# Substitutions in an antibody Fv directed at a HAD family hydrolase

The target was a HAD family hydrolase from Actinomycetota.

Target sequence: MRERWFGATGRRVPEIAVEGELDVEGALVLDDVSDATGLHVAHQHGTPVVVRASSPDDVKAALARPEVSTVLVPPERRDLLDLDLRELTYGTDRAAG

Starting Fv, numbered sequentially along each chain: VH: EVQLVQSGAEVKKPGASVKVSCKASGYTFTIVMIHWVRQAPGQGLEWIGGILPKDGETFYRRKFQGRVTMTADTSTSTVYMELSSLRSEDTAVYYCARLEGSVGGLAYWGQGTLVTVSS VL: DVQVTQSPSSLSASVGDRVTITCRSSESVDDEDGYKSLSWYLHKPGKAPQLLIYEASYLNSGVPDRFSGSGSGTDFTLTISSLQPEDFATYYCQQVKDNIRTFGQGTKVEIK

Co-folded model of the target and the binder:
């Protein structure tokens, strides 16, 4: 499983985890990535951002954001841990090229 | 506004210790790791270590292990780096720095603290 | 500890030139299951370093798009497509492995 930094804490976490199985204390937990301003502020402040998702498309949309540290999936969707992310990269709204 | 403000310049004798402070503001101090980086005259940047203030967990470059101690005071939002058994090659500008979110790069830096070790 | 070597150690260039700087790890430190943990910094005397590039190829906020990064495995490159007067500085790459951060020795870009 690929890992990301858990905000600016120095801790690394898997990109996808089952809700309840990863300690996300101190994180901003969101249900989607629609609030770009809130994501930017959390990122600037070093706050870990965690997004809940229950479909392959929502997992990929969340992990396309560099502010997002990990995605939590419901226990009934543990199958999403096997999602093929090999072609997914993250970045800011502006890629370096 | 994220700011890291460091203590003033120090002059020390070989064998002494120095303690540099880094006061943080504009974000939640306890959950953000603070790193220390130095640059000796005519040399490149060198990472020393880092500390997470919440629990005091530290990571040190092996060459500094045993000579460096990092601590945090959550009541004043201040991190300290103490370097002991000073030598002339420890003369450097010392910076504190922190990451920006989950990107792994050191985006915010203090102004630097000159430490001079001379006999 | 991983050693990181930059090339060249210095170069002279004119405004408008394309500049390329390379960064090489002394050991293969590939991302096994994660993103590339390599960043680039600009440093001028009397100022704190500035983050330019994170994760090998992504621009930090506010960094002009004349800067770009690429690479994988042990070999990474910073490119400045058209050098500007404010770009004369020393450039550093930094690699992270096992929470240990290692800077390259730096590349000084001087006016020709």
């Amino acid at each position: 499983m690929r890992e990301r930094w858990f905000g600016a804490t120095g801790r690394r976490v898997p990109e996808i985890a089952v809700e309840g199985e990863l300690d996300v204390e101190g994180a901003l937990v969101l249900d989607d990535v629609s609030d770009a301003t809130g994501l930017h502020v959390a990122h600037q402040h070093g706050t870990p951002v965690v997004v809940r998702a229950s479909s392959p498309d929502d997992v990929k949309a969340a992990l396309a954001r560099p502010e997002v540290s990990t995605v939590l999936v419901p226990p009934e969707r543990r199958d999403l841990l096997d999602l093929d992310l090999r072609e997914l990269t993250y970045g800011t709204d502006r890629a370096a090229g | 506004e994220v700011q890291l403000v460091q203590s003033g310049a120090e002059v020390k004798k070989p064998g002494a210790s120095v303690k540099v402070s880094c006061k943080a503001s504009g974000y939640t101090f306890t959950i953000v790791m603070i790193h220390w980086v130095r640059q000796a005259p005519g040399q490149g940047l060198e990472w020393i270590g880092g500390i997470l203030p919440k629990d005091g967990e530290t990571f040190y470059r092996r060459k500094f292990q045993g000579r460096v101690t990092m601590t945090a005071d959550t009541s004043t939002s201040t991190v300290y780096m103490e370097l002991s058994s000073l030598r002339s090659e420890d003369t450097a500008v010392y910076y504190c720095a922190r990451l920006e979110g989950s990107v792994g790069g050191l985006a915010y830096w203090g102004q630097g603290t000159l430490v001079t070790v001379s006999s | 500890d991983v050693q990181v070597t930059q090339s060249p150690s210095s170069l002279s260039a004119s405004v408008g030139d394309r500049v390329t700087i390379t960064c090489r790890s002394s050991e293969s430190v590939d991302d096994e299951d994660g993103y590339k943990s390599l960043s680039w910094y600009l440093h001028k005397p009397g100022k704190a370093p500035q983050l330019l590039i994170y994760e090998a190829s992504y621009l930090n906020s506010g960094v002009p798009d004349r800067f770009s990064g690429s690479g994988s495995g042990t070999d990474f490159t910073l490119t400045i497509s058209s050098l500007q007067p404010e770009d004369f500085a020393t450039y550093y790459c930094q690699q992270v492995k096992d929470n240990i951060r290692t800077f390259g020795q730096g590349t000084k870009v001087e006016i020709k």

All structures and binding changes described here were predicted by computation rather than measured.

## 1. Heavy-chain L52→W

Heavy-chain L52, in CDR-H2, rested against target T9. Predicted binding under L52→W was impaired, and the starting design remained the reference, the best design so far. The candidate could not be placed reliably on the target, so crowding by the bulky indole was only a possible explanation.

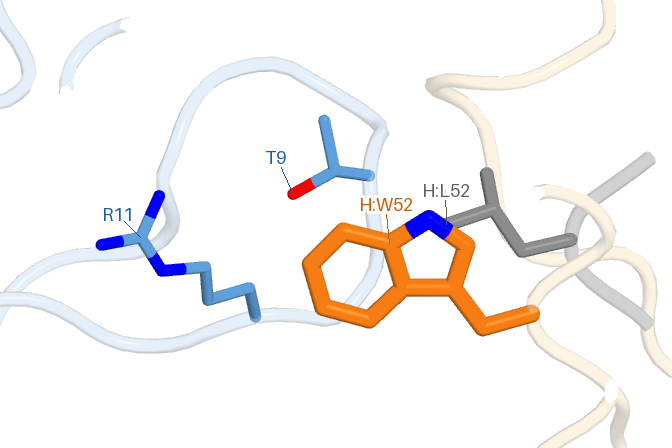
Heavy-chain L52→W near target T9 and R11, with the old side chain gray, the new one orange and target residues blue. Dashes in these pictures mark polar contacts in a single prediction; the text goes by what most predictions agree on, which may be fewer bonds.

## 2. Heavy-chain V103→Q

Heavy-chain V103, in CDR-H3, lay against target H43. On this prediction, V103→Q would make binding weaker. No dependable pose emerged, but a long polar side chain may have been a poor substitute for compact, apolar valine beside the histidine ring.

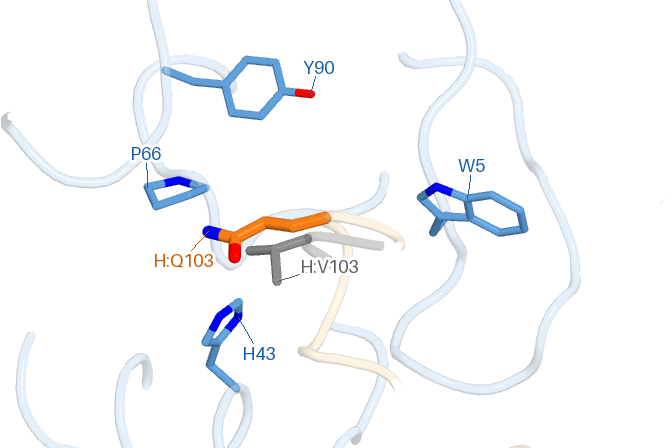
Heavy-chain V103→Q with target W5, H43, P66 and Y90.

## 3. Heavy-chain L52→D

This candidate put an acid in place of the heavy-chain leucine touching target T9. In the presence of L52→D, modelled binding appeared diminished. The pose was again uncertain. Since both tryptophan and aspartate fell behind, the position probably preferred a medium-sized hydrophobic residue.

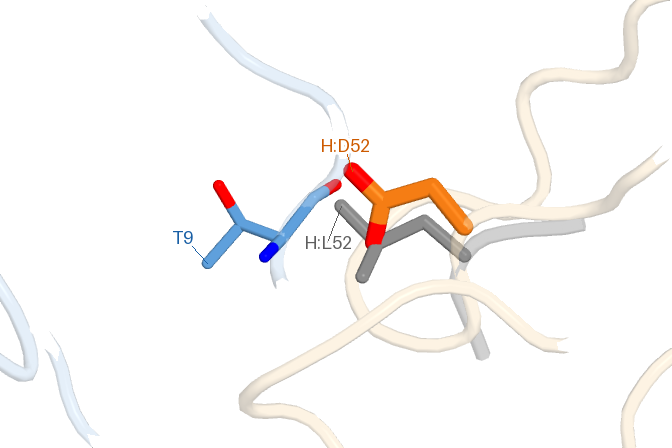
Heavy-chain L52→D, laid onto the reference pose, with target T9.

## 4. Light-chain E55→A

Light-chain E55, in CDR-L2, contacted target Y90. Computed binding under E55→A was impaired. The complex was too uncertain to assign contacts, although alanine plausibly lacked both the reach and the polar group needed to engage the tyrosine.

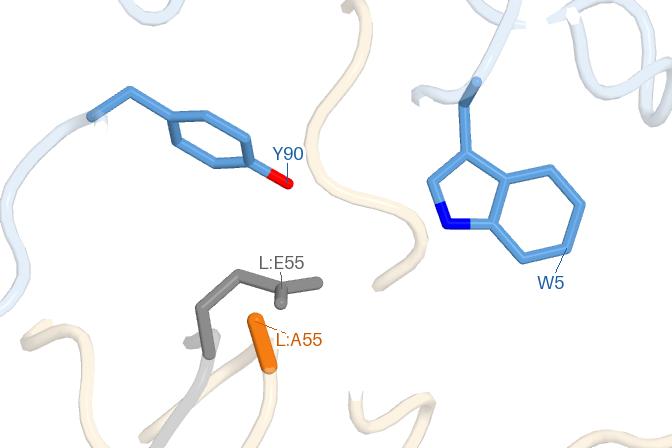
Light-chain E55→A with target W5 and Y90.

## 5. Light-chain E55→W

The same light-chain glutamate beside target Y90 was exchanged for a large aromatic residue. The prediction was that E55→W would make binding weaker. No reliable placement was obtained. Losses with both a smaller and a larger residue suggested that glutamate's particular length or its carboxylate mattered.

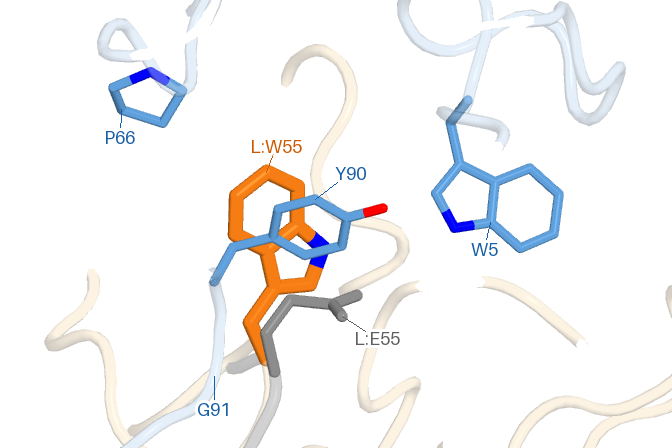
Light-chain E55→W with target W5, P66, Y90 and G91.

## 6. Heavy-chain S102→N

Heavy-chain S102, in CDR-H3, touched target W5 and hydrogen-bonded to the backbone of P66. With S102→N present, predicted binding appeared enhanced, and this candidate became the reference. Asparagine kept both contacts and added a hydrogen bond to the target V68 backbone, while light-chain E55 gained one to target W5. The longer amide probably engaged this target loop more fully than a hydroxyl could.

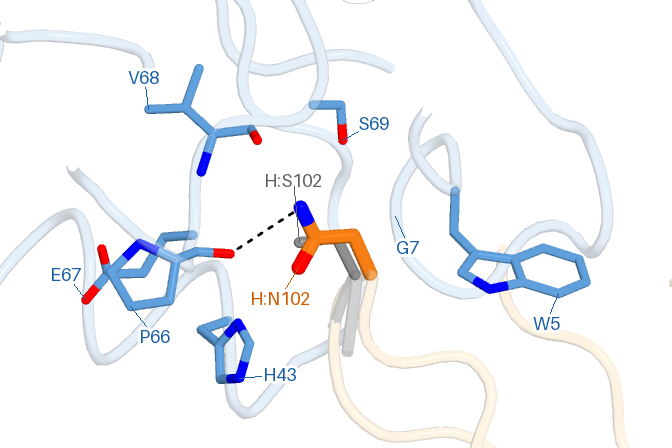
Heavy-chain S102→N with target W5, G7, H43 and P66 to S69.

## 7. Heavy-chain L99→M

Heavy-chain L99, in CDR-H3, sat against target A8. Modelled binding under L99→M was greatly improved, and the substitution was carried forward. Methionine reached target W5 as well as A8, probably because its unbranched, apolar chain could extend toward the indole. Distant changes may also have contributed: light-chain S57 gained hydrogen bonds to target D93 and R94, although light-chain E55 lost its bond to W5.

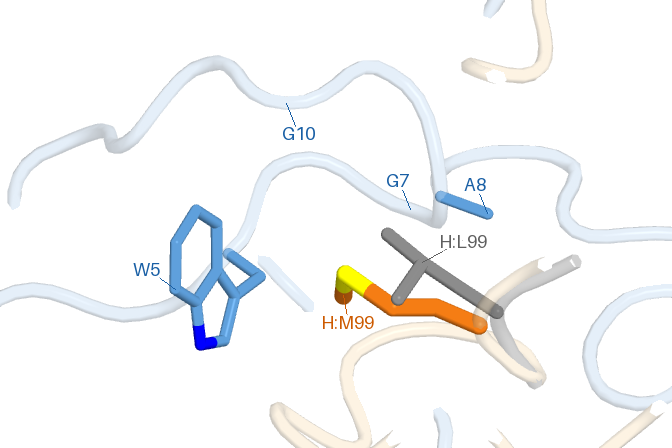
Heavy-chain L99→M with target W5, G7, A8 and G10.

## 8. Light-chain L59→R

Light-chain L59, in CDR-L2, packed against target T92 and R94 and shared a backbone hydrogen bond with T92. On this prediction, L59→R would leave binding about the same, so the reference was retained. Arginine found no steady partner, and other light-chain bonds to target D93 and R94 disappeared, while light-chain Y58 bonded to the target Y90 backbone. The lost contacts near the target's C-terminus may have been worth little, or were offset.

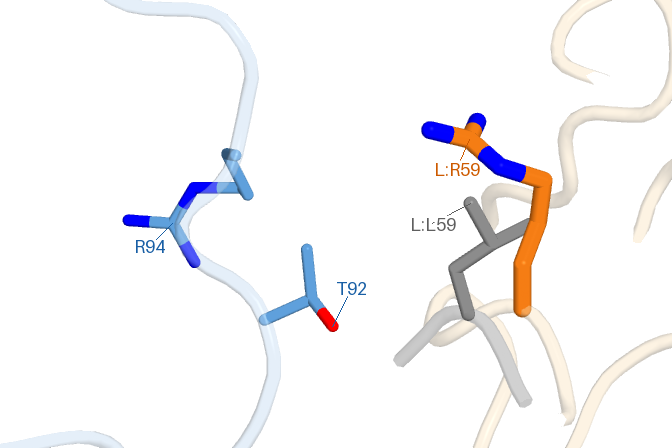
Light-chain L59→R with target T92 and R94.

## 9. Heavy-chain V103→G

In the current reference, heavy-chain V103 only grazed target W5 and H43. In the presence of V103→G, computed binding appeared diminished. Glycine grazed the same residues, so its local contacts did not explain the loss. It may have loosened CDR-H3, whose backbone a β-branched valine would restrain.

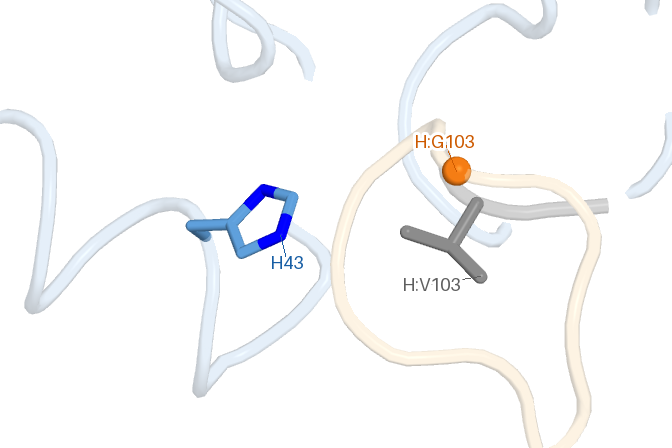
Heavy-chain V103→G with target H43.

## 10. Heavy-chain G104→V

Heavy-chain G104, in CDR-H3, made marginal contact with target W5. Predicted binding under G104→V was impaired. Valine did pack against W5, but light-chain Y35 shifted from target R12 toward R2 and R4, and light-chain S57 lost its bonds to target D93 and R94. Accommodating a side chain may have cost more than the added contact returned.

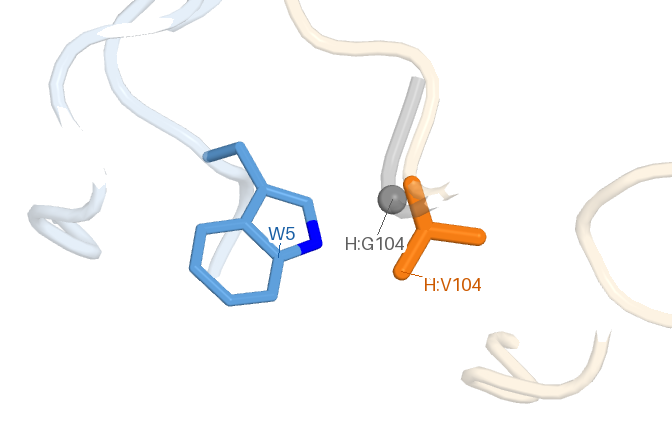
Heavy-chain G104→V with target W5.

## 11. Heavy-chain N102→Q + light-chain S37→E + light-chain L59→R

Heavy-chain N102 touched target W5 and bonded to the P66 and V68 backbones. Light-chain S37, in CDR-L1, had no stable contact, and light-chain L59 lay against target T92 and R94. As modelled, the three substitutions would make binding stronger, and the candidate became the reference.

Heavy-chain Q102 gave up the V68 bond, kept the one to P66 and packed against target R4, W5 and P66. Light-chain E37 hydrogen-bonded to target W5 and formed a salt bridge with R12, while light-chain R59 paired with target D93. Complementary charges and broader packing probably helped. No single substitution could be credited, although L59→R alone had made little difference.

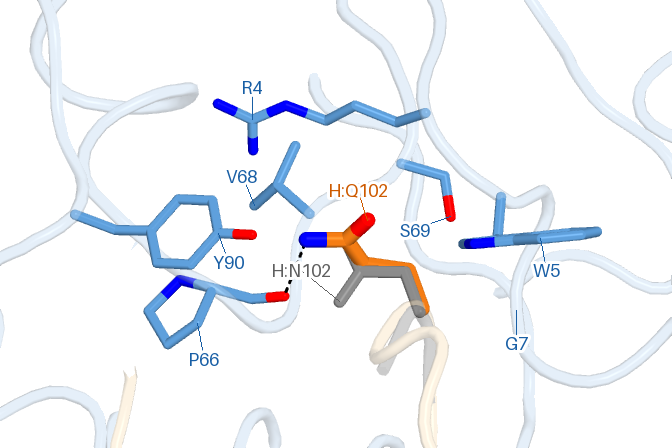
Heavy-chain N102→Q with target R4, W5, P66, V68 and Y90.

## 12. Heavy-chain Q102→N + light-chain E37→D + light-chain Y58→N

Heavy-chain Q102 contacted target R4, W5 and P66, light-chain E37 engaged target W5 and R12, and light-chain Y58, in CDR-L2, covered target Y90 to T92. With all three shortened, predicted binding appeared diminished. Heavy-chain N102 regained the V68 bond, but light-chain D37 lacked the R12 salt bridge and light-chain N58 scarcely reached the target. Lost reach was the likely cause, though it could not be traced to one position.

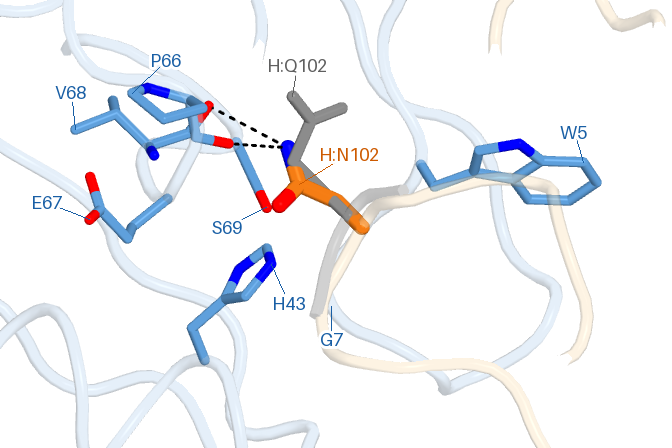
Heavy-chain Q102→N with target W5, G7, H43 and P66 to S69.

## 13. Heavy-chain I31→G + M99→H + V103→S

In the heavy chain, I31 of CDR-H1 touched target T47, M99 touched target W5 and A8, and V103 touched target H43. Computed binding under these substitutions was severely impaired. Histidine still met W5 and A8, but packing against T47 and H43 was lost, as was the backbone bond from heavy-chain G101 to H43. Removing three hydrophobic side chains together probably loosened the fit.

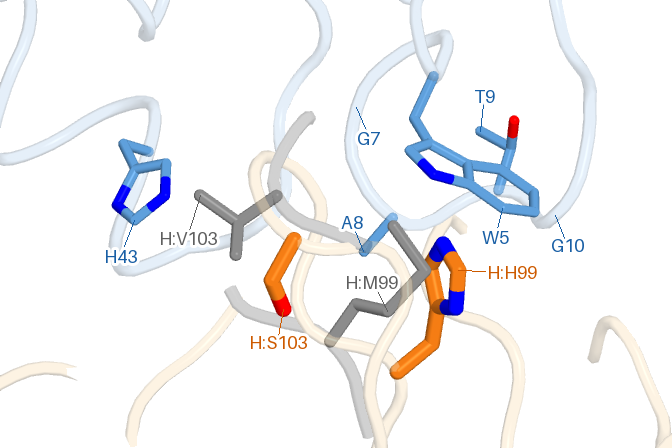
Heavy-chain M99→H + V103→S with target W5, G7 to G10 and H43.

## 14. Heavy-chain R98→Q

Heavy-chain R98, at the base of CDR-H3, hydrogen-bonded to the backbone of target Q44. On this prediction, R98→Q would make binding weaker. Glutamine made no lasting contact, and heavy-chain V103 came away from target H43. Arginine's long reach probably helped anchor the loop to this target helix.

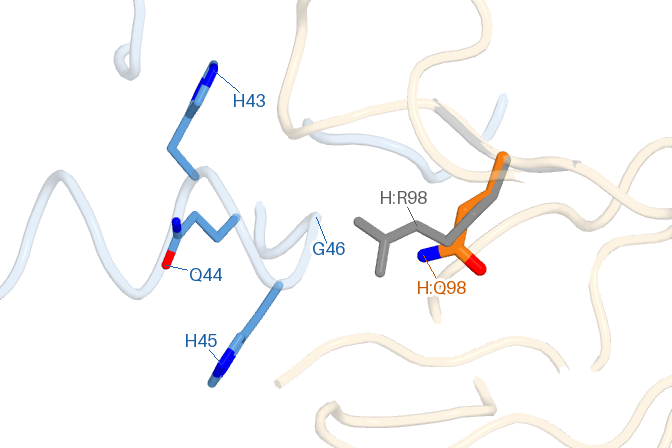
Heavy-chain R98→Q with target H43 to G46.

## 15. Light-chain D33→W

Light-chain D33, in CDR-L1, only brushed target M1 and R2. In the presence of D33→W, modelled binding appeared essentially unaffected, and the substitution was not kept. Tryptophan lay against target R86, while light-chain Y58 lost contact with target G91. The new contact was perhaps too peripheral to matter.

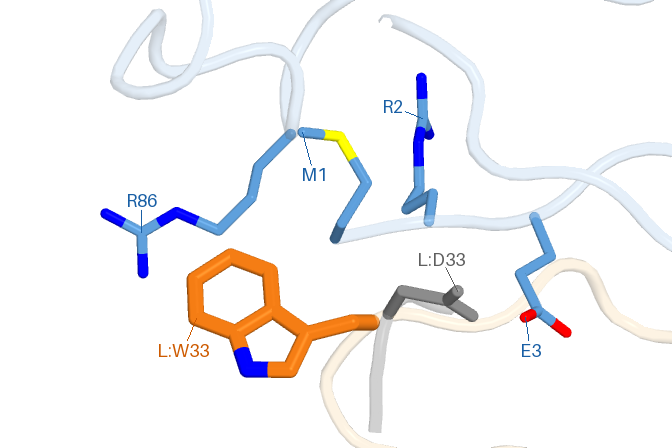
Light-chain D33→W with target M1, R2, E3 and R86.

## 16. Heavy-chain Q102→K + V103→T + Y108→H

In heavy-chain CDR-H3, Q102 bonded to the target P66 backbone, V103 met target H43, and Y108 lightly touched target Q44. Predicted binding under this combination was impaired. Lysine packed widely and bonded to target Y90, but lost the P66 bond and brought a positive charge close to target R4. Threonine and histidine made only faint contacts. Charge repulsion and reduced packing against H43 were both plausible causes.

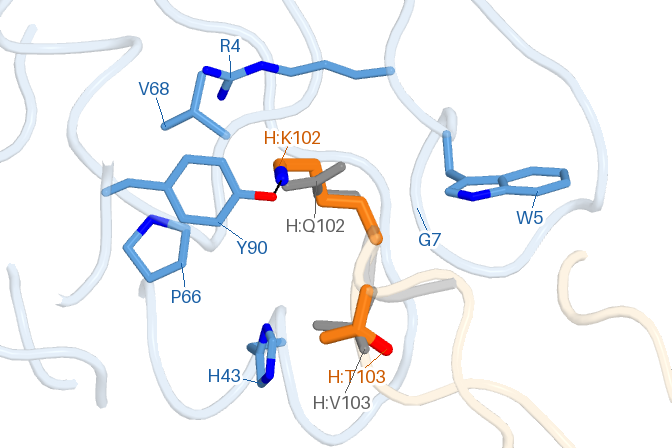
Heavy-chain Q102→K + V103→T with target R4, W5, H43, P66 and Y90.

## 17. Heavy-chain E100→L + heavy-chain G101→H + light-chain S61→T

Heavy-chain E100 lay against target H43 and Q44, and heavy-chain G101 shared backbone hydrogen bonds with target A8 and H43. Light-chain S61, in CDR-L2, hardly reached target G97. As computed, these substitutions would make binding much weaker. No trustworthy pose remained. Histidine may have blocked the close backbone approach that glycine allowed, but its effect was not isolated.

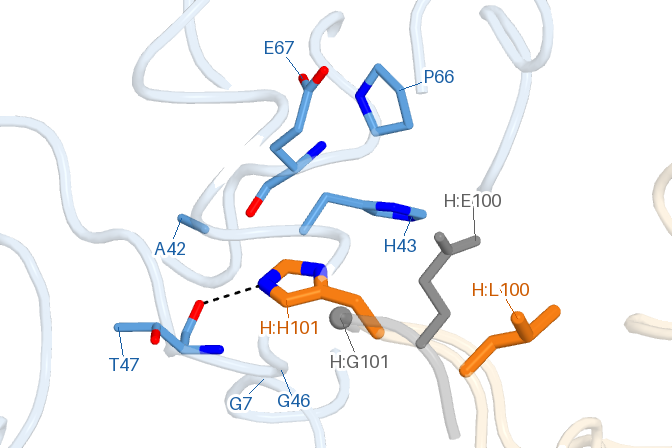
Heavy-chain E100→L + G101→H with target G7, A42, H43, G46 and P66.

## 18. Light-chain D33→Y

Light-chain D33, at the fringe of target M1 and R2, was replaced by tyrosine. With D33→Y present, predicted binding appeared about unchanged, and the reference stood. Tyrosine packed against target R86 and hydrogen-bonded to it. As with tryptophan, contact at this edge seemed to add little.

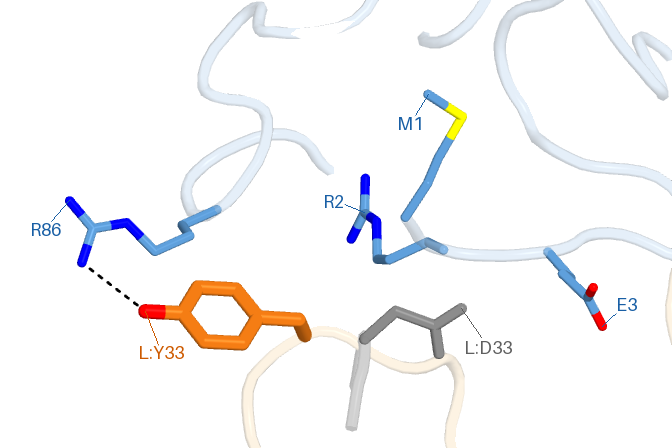
Light-chain D33→Y with target M1, R2, E3 and R86.

## Final design and target preferences

Candidate 11 ranked highest, with a confidently modelled interface and predicted binding far better than that of the starting design. It carried heavy-chain L99→M + S102→Q and light-chain S37→E + L59→R.

Final sequence: VH: EVQLVQSGAEVKKPGASVKVSCKASGYTFTIVMIHWVRQAPGQGLEWIGGILPKDGETFYRRKFQGRVTMTADTSTSTVYMELSSLRSEDTAVYYCARMEGQVGGLAYWGQGTLVTVSS VL: DVQVTQSPSSLSASVGDRVTITCRSSESVDDEDGYKELSWYLHKPGKAPQLLIYEASYRNSGVPDRFSGSGSGTDFTLTISSLQPEDFATYYCQQVKDNIRTFGQGTKVEIK

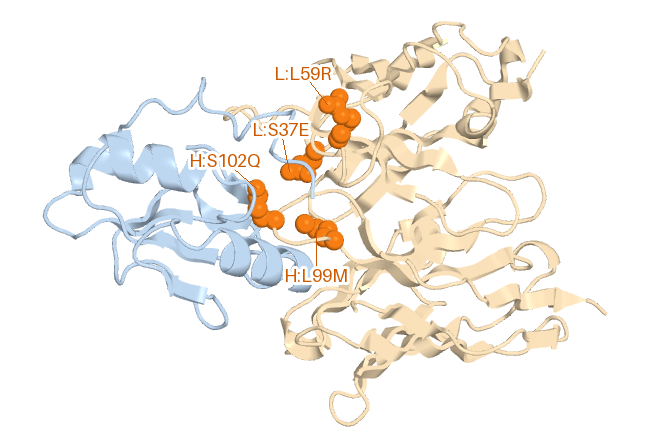
The final complex, with the target pale blue, the binder pale orange and side chains that differ from the start as orange spheres.

The predictions favored an interface centered on heavy-chain CDR-H3, facing target W5, A8, H43, Q44 and P66. That loop did best with arginine at 98 to reach the Q44 backbone, flexible apolar methionine at 99, a neutral amide at 102 and compact valine at 103. Glycine was favored at 104, and probably at 101, where the two backbones met. Heavy-chain L52 and probably I31 supplied useful aliphatic packing against target T9 and T47.

In the light chain, the predictions favored glutamate at 55, beside target Y90. The best combination also had glutamate at 37 spanning target W5 and R12, tyrosine at 58 along target Y90 to T92, and arginine at 59 opposite target D93, although their separate benefits were not established.

The predictions argued against bulk or negative charge at heavy-chain 52, stripping hydrophobic side chains from the heavy-chain loops and, less certainly, positive charge near target R4. Aromatic residues at light-chain 33 added contacts without a predicted gain in binding.